Scientist: The surface this nanobody covers is one face of a helix and the loops beside it, on a nucleotidyltransferase domain-containing protein from Candidatus Desantisbacteria.

The target sequence is: MKLFEEWQDRNEQGAKILKRCKAVLCDIVPNAELILYGSSARGKIDHESDIDILVLVNTLVDWNLTDTIRNAIYDISLEENVVISTIIREKSLWMSPDYCLLPLYQNINREGVMVK

The starting binder is: QVQLQESGGGLVQAGGSLRLSCTASGRTDDLYGMGWFRQAPGKEREFVATVNLYTDRTDYADSVKGRFTISRDNAKNTVYLQMNSLKPEDTAVYYCAASDDARPIREVYDLYWGQGTQVTVSS

How do we compare variants?

Colleague: Each is compared with its parent, the best design so far. All structures and binding effects are computed, not measured. Substitutions are always in the binder, and numbering runs sequentially along each chain, without an antibody scheme.

Scientist: Take p.Asn52Ser with p.Arg103Tyr. Asn52 in CDR2 hydrogen-bonds to target Asp27, and Arg103 in CDR3 grazes target Pro30 and Asn31. Is predicted binding stronger or weaker?

Colleague: Weaker. The variant has no reliable placement on the target, and neither substitution can be blamed alone.

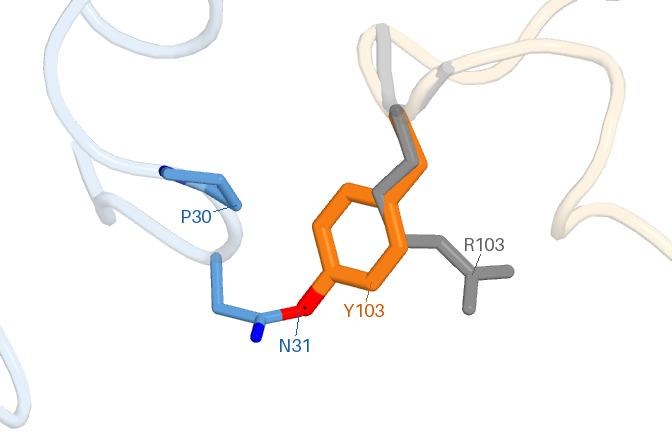
The p.Arg103Tyr site with target Pro30 and Asn31, showing the old side chain in gray, the new in orange and target residues in blue. These views use one predicted model apiece and draw its polar contacts as dashes; the discussion ignores those that don't recur across predictions.

Scientist: Now p.Arg27Leu, at a CDR1 position without steady contact, accompanies p.Asn52Tyr, replacing that partner of target Asp27. How does binding change?

Colleague: The pair erodes predicted binding. The pose is uncertain, so the contacts offer no explanation.

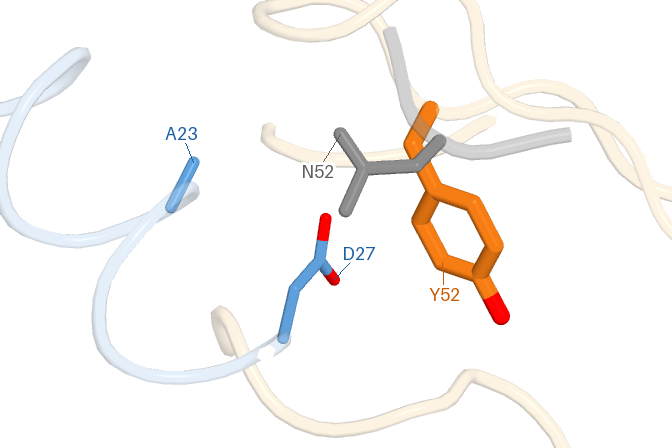
The p.Asn52Tyr site with target Ala23 and Asp27.

Scientist: Binder Tyr54 in CDR2 rests against target Lys19, Arg20 and Ala23. Is modelled binding worse or better with p.Tyr54Phe?

Colleague: Worse, with no dependable pose. Phenylalanine keeps the ring and loses only the hydroxyl, which suggests that a polar tip suits these charged neighbours.

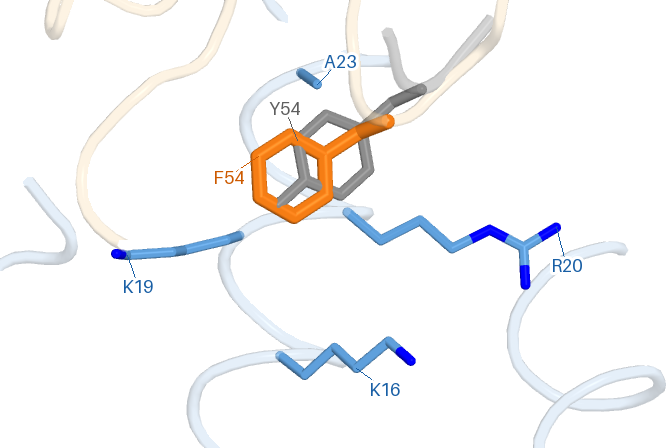
The p.Tyr54Phe site with target Lys16, Lys19, Arg20 and Ala23.

Scientist: What about p.Asn52Tyr alone, removing the amide that bonds to target Asp27? Stronger or weaker?

Colleague: Weaker binding is predicted, so this substitution hurts without p.Arg27Leu. The geometry is unresolved, but a ring may be too bulky so near the helix.

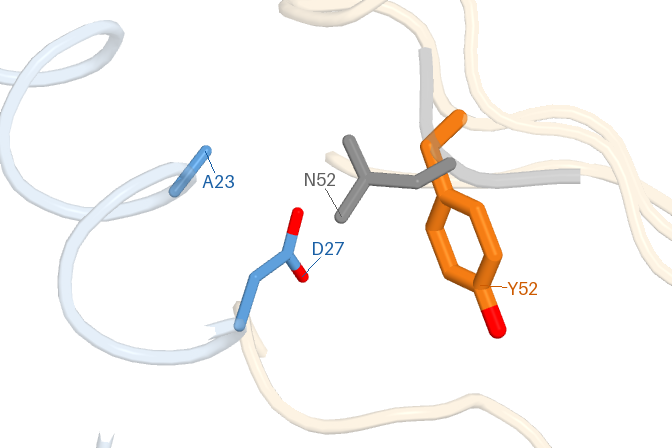
The lone p.Asn52Tyr substitution beside target Ala23 and Asp27.

Scientist: Binder Tyr32 in CDR1 lies against target Lys19, Lys22, Ala23 and Lys116, and hydrogen-bonds to the Lys116 backbone. What does p.Tyr32Trp do?

Colleague: It sharply erodes predicted binding, leaving no trustworthy pose. Tryptophan is larger and lacks the hydroxyl, so it probably cannot reproduce tyrosine's fit.

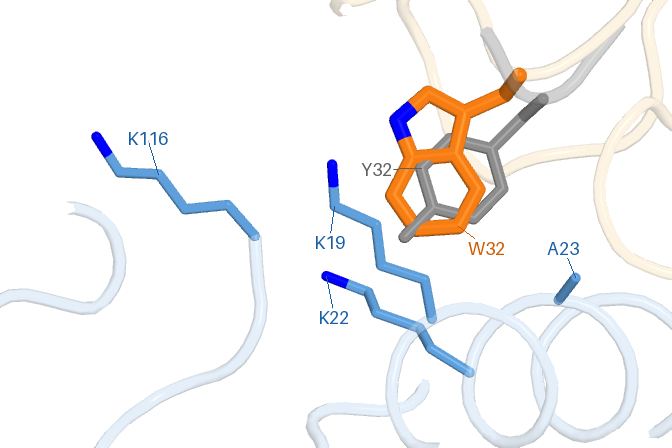
The p.Tyr32Trp site with target Lys19, Lys22, Ala23 and Lys116.

Scientist: Binder Arg57 in CDR2 hydrogen-bonds to the backbone of target Asp27. Is binding expected to be worse or better with p.Arg57Tyr?

Colleague: Worse. Its new contacts are uncertain, though a flexible, positive side chain plausibly suits that acidic spot better than a ring.

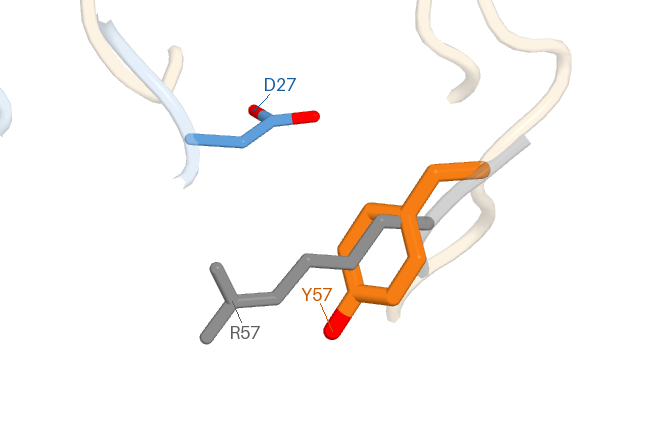
The p.Arg57Tyr site with target Asp27.

Scientist: With p.Tyr54Leu, the ring against target Lys19, Arg20 and Ala23 becomes a branched chain. Stronger or weaker?

Colleague: Weaker in the prediction, with no settled pose. Since phenylalanine also falls short, hydrophobicity alone seems insufficient here.

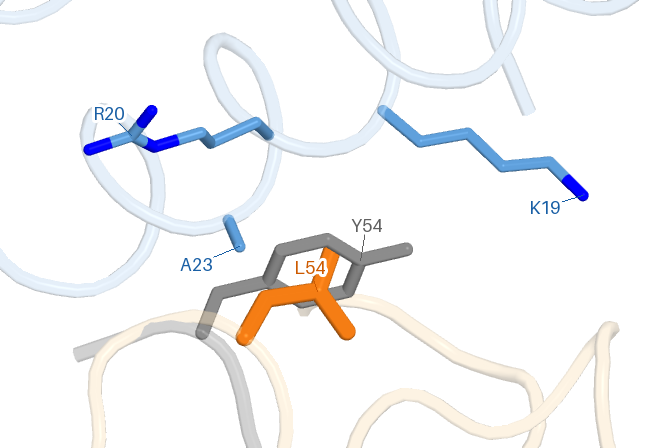
The p.Tyr54Leu site with target Lys19, Arg20 and Ala23.

Scientist: How does p.Arg103Asn change binding, given that the arginine only brushes target Pro30 and Asn31?

Colleague: It boosts predicted binding, and this variant becomes the parent. Asn103 sits against target Asn31 and hydrogen-bonds to both its side chain and its backbone. The short amide apparently matches this loop well enough to outweigh two losses at target Asp27: packing by binder Thr55 and the backbone bond from binder Arg57.

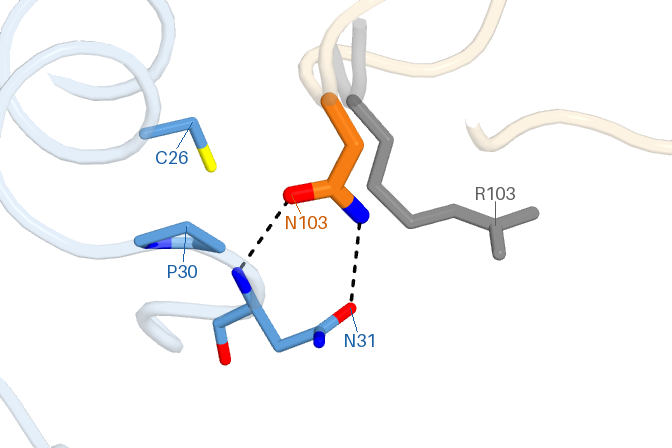
The p.Arg103Asn site with target Cys26, Pro30 and Asn31.

Scientist: Consider p.Arg57Tyr with p.Asn103Met. Arg57 now only skims target Asp27, while Asn103 makes those bonds to target Asn31. Worse or better?

Colleague: Predicted binding is far worse, and the pose is unreliable. Methionine cannot replace the amide's hydrogen bonds, but p.Arg57Tyr is unfavorable in the starting design, so both may contribute.

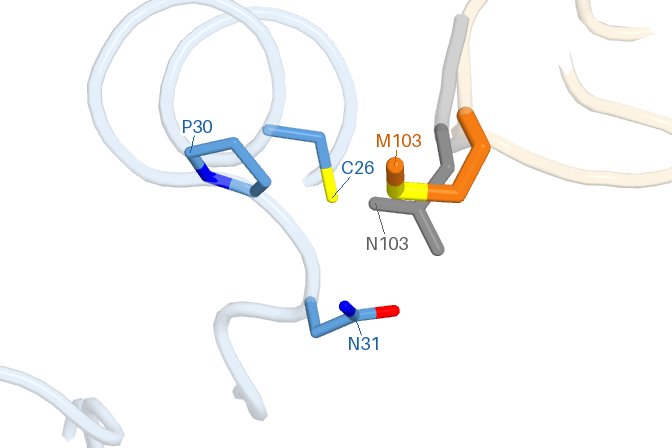
The p.Asn103Met site with target Cys26, Pro30 and Asn31.

Scientist: Binder Ala102 in CDR3 nestles against target Lys22 and Cys26. Is binding stronger or weaker with p.Ala102Leu?

Colleague: Much weaker, as modelled. No clear pose emerges; the likely reason is that a space fitting a methyl group cannot take leucine.

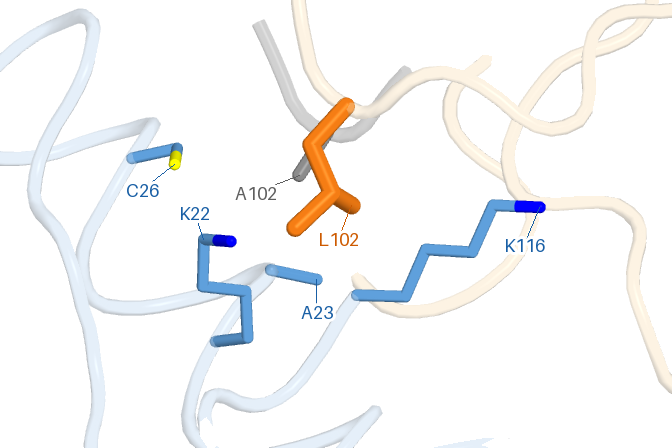
The p.Ala102Leu site with target Lys22, Ala23, Cys26 and Lys116.

Scientist: Next, p.Gly33Ala comes with p.Asn52Ser. Gly33 in CDR1 has no steady target contact, and Asn52 now only grazes target Ala23 and Asp27. What happens to binding?

Colleague: The pair boosts predicted binding, and both substitutions carry forward. Neither new residue touches the target consistently, so contacts do not explain the gain. They might settle the binder's loops, but neither earns the credit alone.

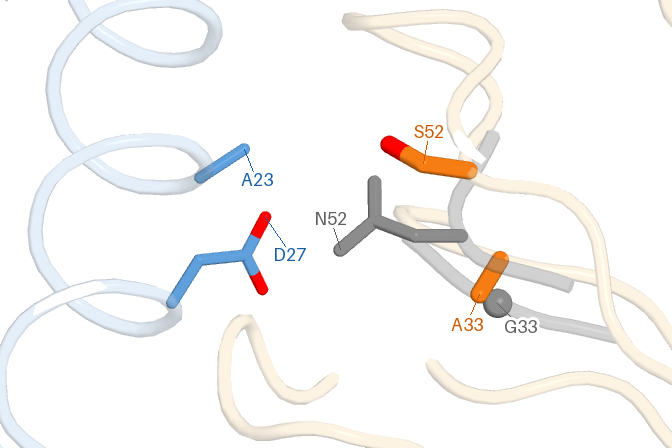
The p.Asn52Ser and p.Gly33Ala sites with target Ala23 and Asp27.

Scientist: Suppose p.Tyr32Asn removes the ring among the target lysines, while p.Glu107Asp shortens a CDR3 residue that brushes target Pro30. Worse or better?

Colleague: Far worse for computed binding, with no credible placement. I suspect the lost tyrosine packing, although this variant does not separate the two.

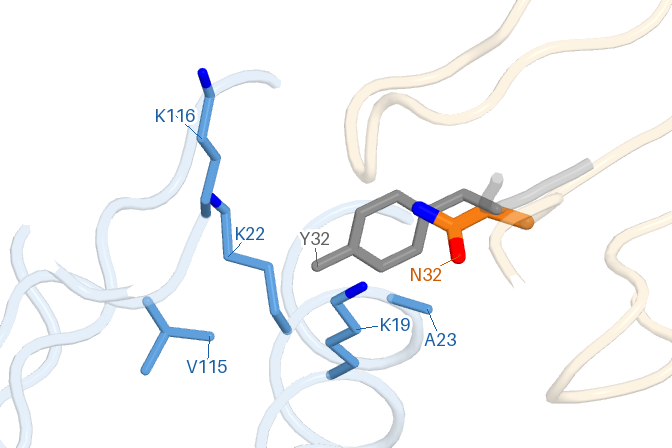
The p.Tyr32Asn site with target Lys19, Lys22, Ala23, Val115 and Lys116.

Scientist: Binder Thr55 in CDR2 lightly touches target Ala23, Val24 and Asp27. Is binding stronger or weaker with p.Thr55Ile?

Colleague: Stronger, by prediction, making this the parent. Ile55 packs against all three, and binder Arg57 gains packing against target Asp27. Replacing a hydroxyl with an ethyl group probably lets the side chain cover the helix's small nonpolar patch.

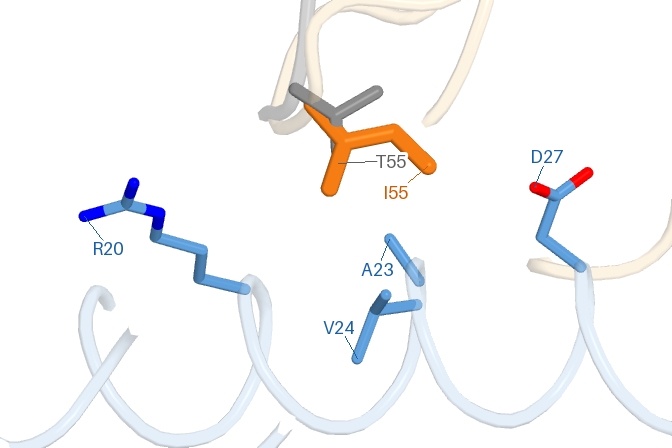
The p.Thr55Ile site with target Arg20, Ala23, Val24 and Asp27.

Scientist: Binder Tyr32 still contacts target Ala23 and the three lysines, bonding to the Lys116 backbone. What is the effect of p.Tyr32Gln?

Colleague: It severely erodes modelled binding. Gln32 keeps the backbone hydrogen bond but loses the packing. That suggests the bond is not enough without a ring lying along the lysines' hydrocarbon stems.

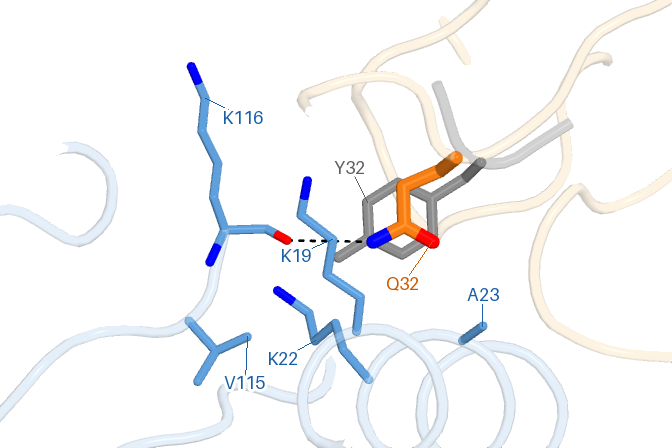
The p.Tyr32Gln site with target Lys19, Lys22, Ala23, Val115 and Lys116.

Scientist: Binder Tyr109 in CDR3 has no persistent target contact. Is binding worse or better with p.Tyr109Glu?

Colleague: Neither; it is predicted to be about equal, and the parent stays. Glutamate makes no steady contact either, which probably explains the tolerance.

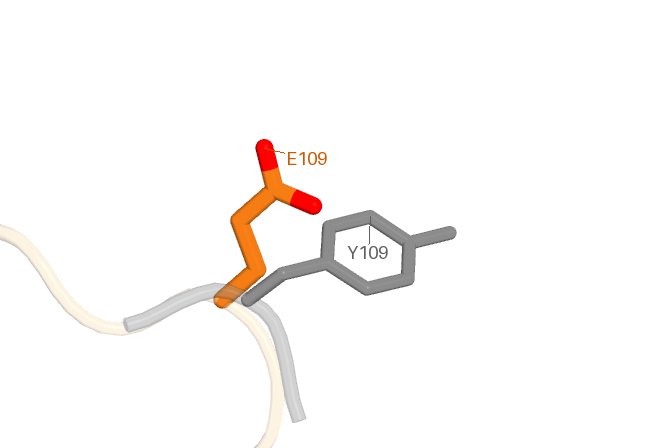
The p.Tyr109Glu site, with no target residue close enough to draw.

Scientist: Take p.Asp29Trp with p.Tyr32Asp, both in CDR1. The Asp29 backbone hydrogen-bonds to target Lys19, and Tyr32 has its usual packing and bond to target Lys116. Stronger or weaker?

Colleague: Far weaker, as computed. Trp29 only skims target Gln8 and Lys19, while Asp32 forms a salt bridge with Lys19. Charge pairing apparently cannot make up for the combined losses, though each substitution's share is unknown.

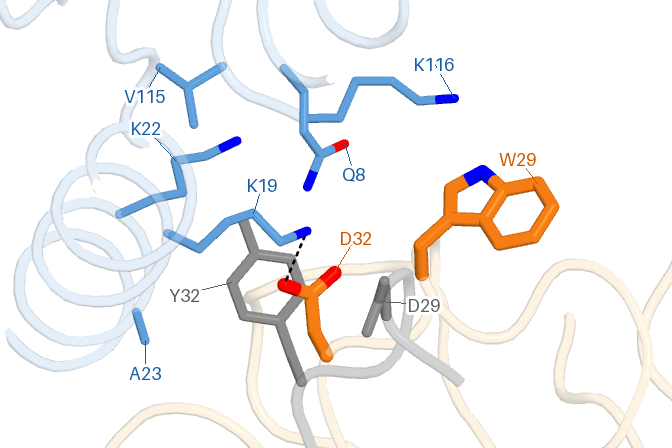
The p.Tyr32Asp and p.Asp29Trp sites with target Gln8, Lys19, Lys22, Ala23, Val115 and Lys116.

Scientist: How does binding respond to p.Tyr32Val, which swaps the ring against target Ala23 and the lysines for a small hydrophobic group?

Colleague: Predicted binding drops steeply, and the pose is indeterminate. Valine is probably too short to span that surface, and its side chain cannot hydrogen-bond.

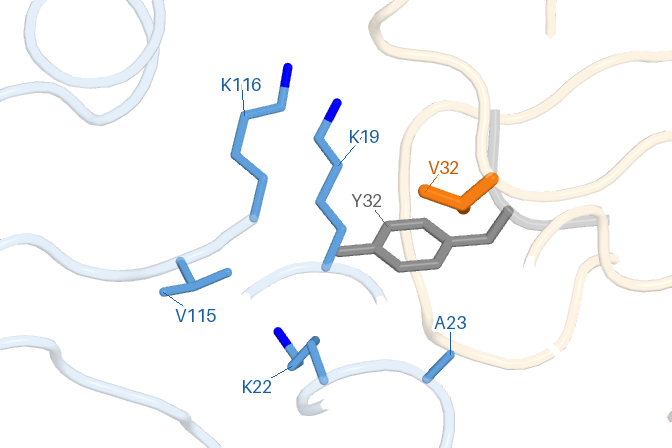
The p.Tyr32Val site with target Lys19, Lys22, Ala23, Val115 and Lys116.

Scientist: Here p.Tyr32Gln replaces that same ring, and p.Ile55Val trims the side chain covering target Ala23, Val24 and Asp27. Worse or better?

Colleague: Far worse in the prediction, with no firm placement. Glutamine alone already carries a large penalty, so this says little about valine.

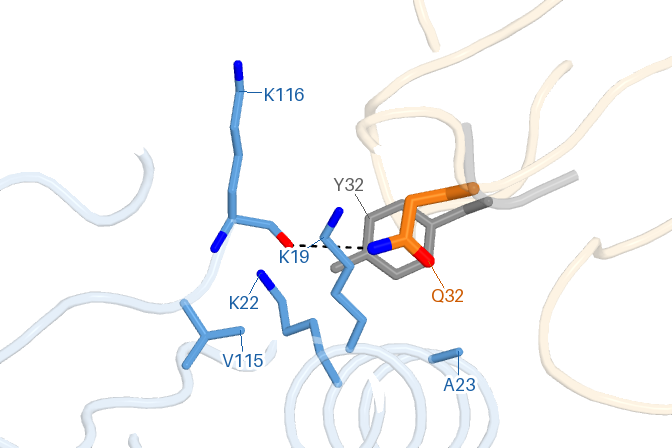
The p.Tyr32Gln site with target Lys19, Lys22, Ala23, Val115 and Lys116.

Scientist: What of p.Ile55Lys with p.Ala102Val? Ile55 covers target Ala23, Val24 and Asp27, and Ala102 meets target Lys22 and Cys26. Stronger or weaker?

Colleague: Much weaker binding is expected, and the new contacts cannot be assigned. Lysine may suit the nonpolar patch poorly, and valine may crowd its site, as leucine seems to. Either or both could be responsible.

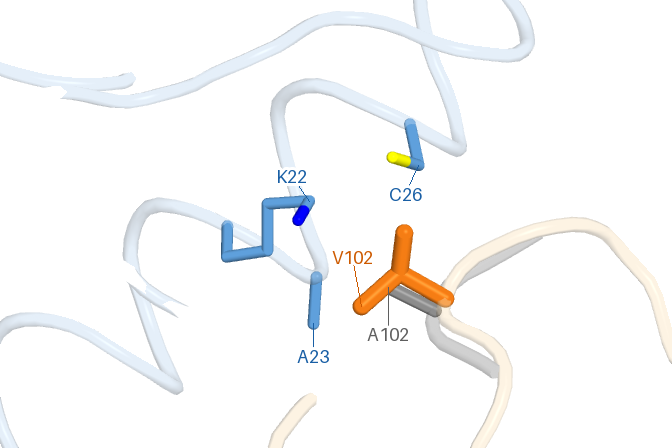
The p.Ala102Val site, with the variant laid onto the earlier design's pose, beside target Lys22, Ala23 and Cys26.

Scientist: Which design comes out best overall?

Colleague: The one carrying p.Gly33Ala, p.Asn52Ser, p.Thr55Ile and p.Arg103Asn. Its predicted binding is far better than the starting design's, with moderate confidence in the modelled interface.

Its sequence is: QVQLQESGGGLVQAGGSLRLSCTASGRTDDLYAMGWFRQAPGKEREFVATVSLYIDRTDYADSVKGRFTISRDNAKNTVYLQMNSLKPEDTAVYYCAASDDANPIREVYDLYWGQGTQVTVSS

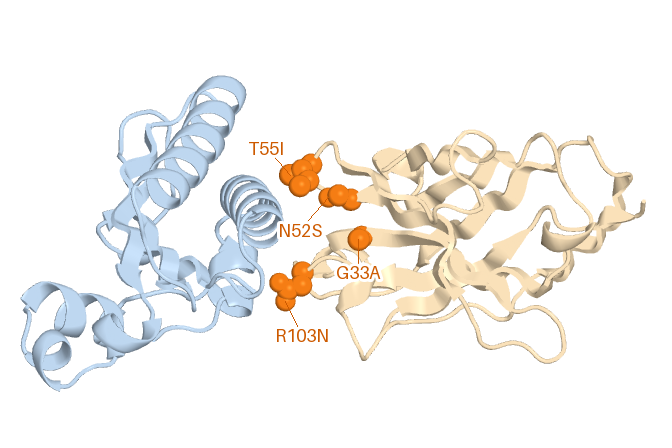
The whole final complex, with the target pale blue, the binder pale orange and side chains that differ from the start as orange spheres.

Scientist: So what does this target want from a binder?

Colleague: The predictions favor close packing along the helix, with hydrogen bonds to the neighbouring loops. Above all, they favor binder Tyr32, whose ring lies against target Lys19, Lys22, Ala23 and Lys116 while it bonds to the Lys116 backbone. Every variant replacing it fares far worse.

In CDR2, they favor Tyr54, hydroxyl included, against target Lys19 and Arg20, and hydrophobic Ile55 over target Ala23 and Val24. Positive Arg57 completes that loop's contribution, forming a salt bridge with target Asp27 in the final model. In CDR3, they favor tiny Ala102 against target Lys22 and Cys26, and the short amide of Asn103 bonded to target Asn31. Binder Ala33 and Ser52 help as a pair, without steady contact.

In the binder, the predictions argue against added bulk at 52 or 102, purely hydrophobic replacements at 54, tyrosine at 57, and giving up Tyr32's packing for a lone hydrogen bond or salt bridge.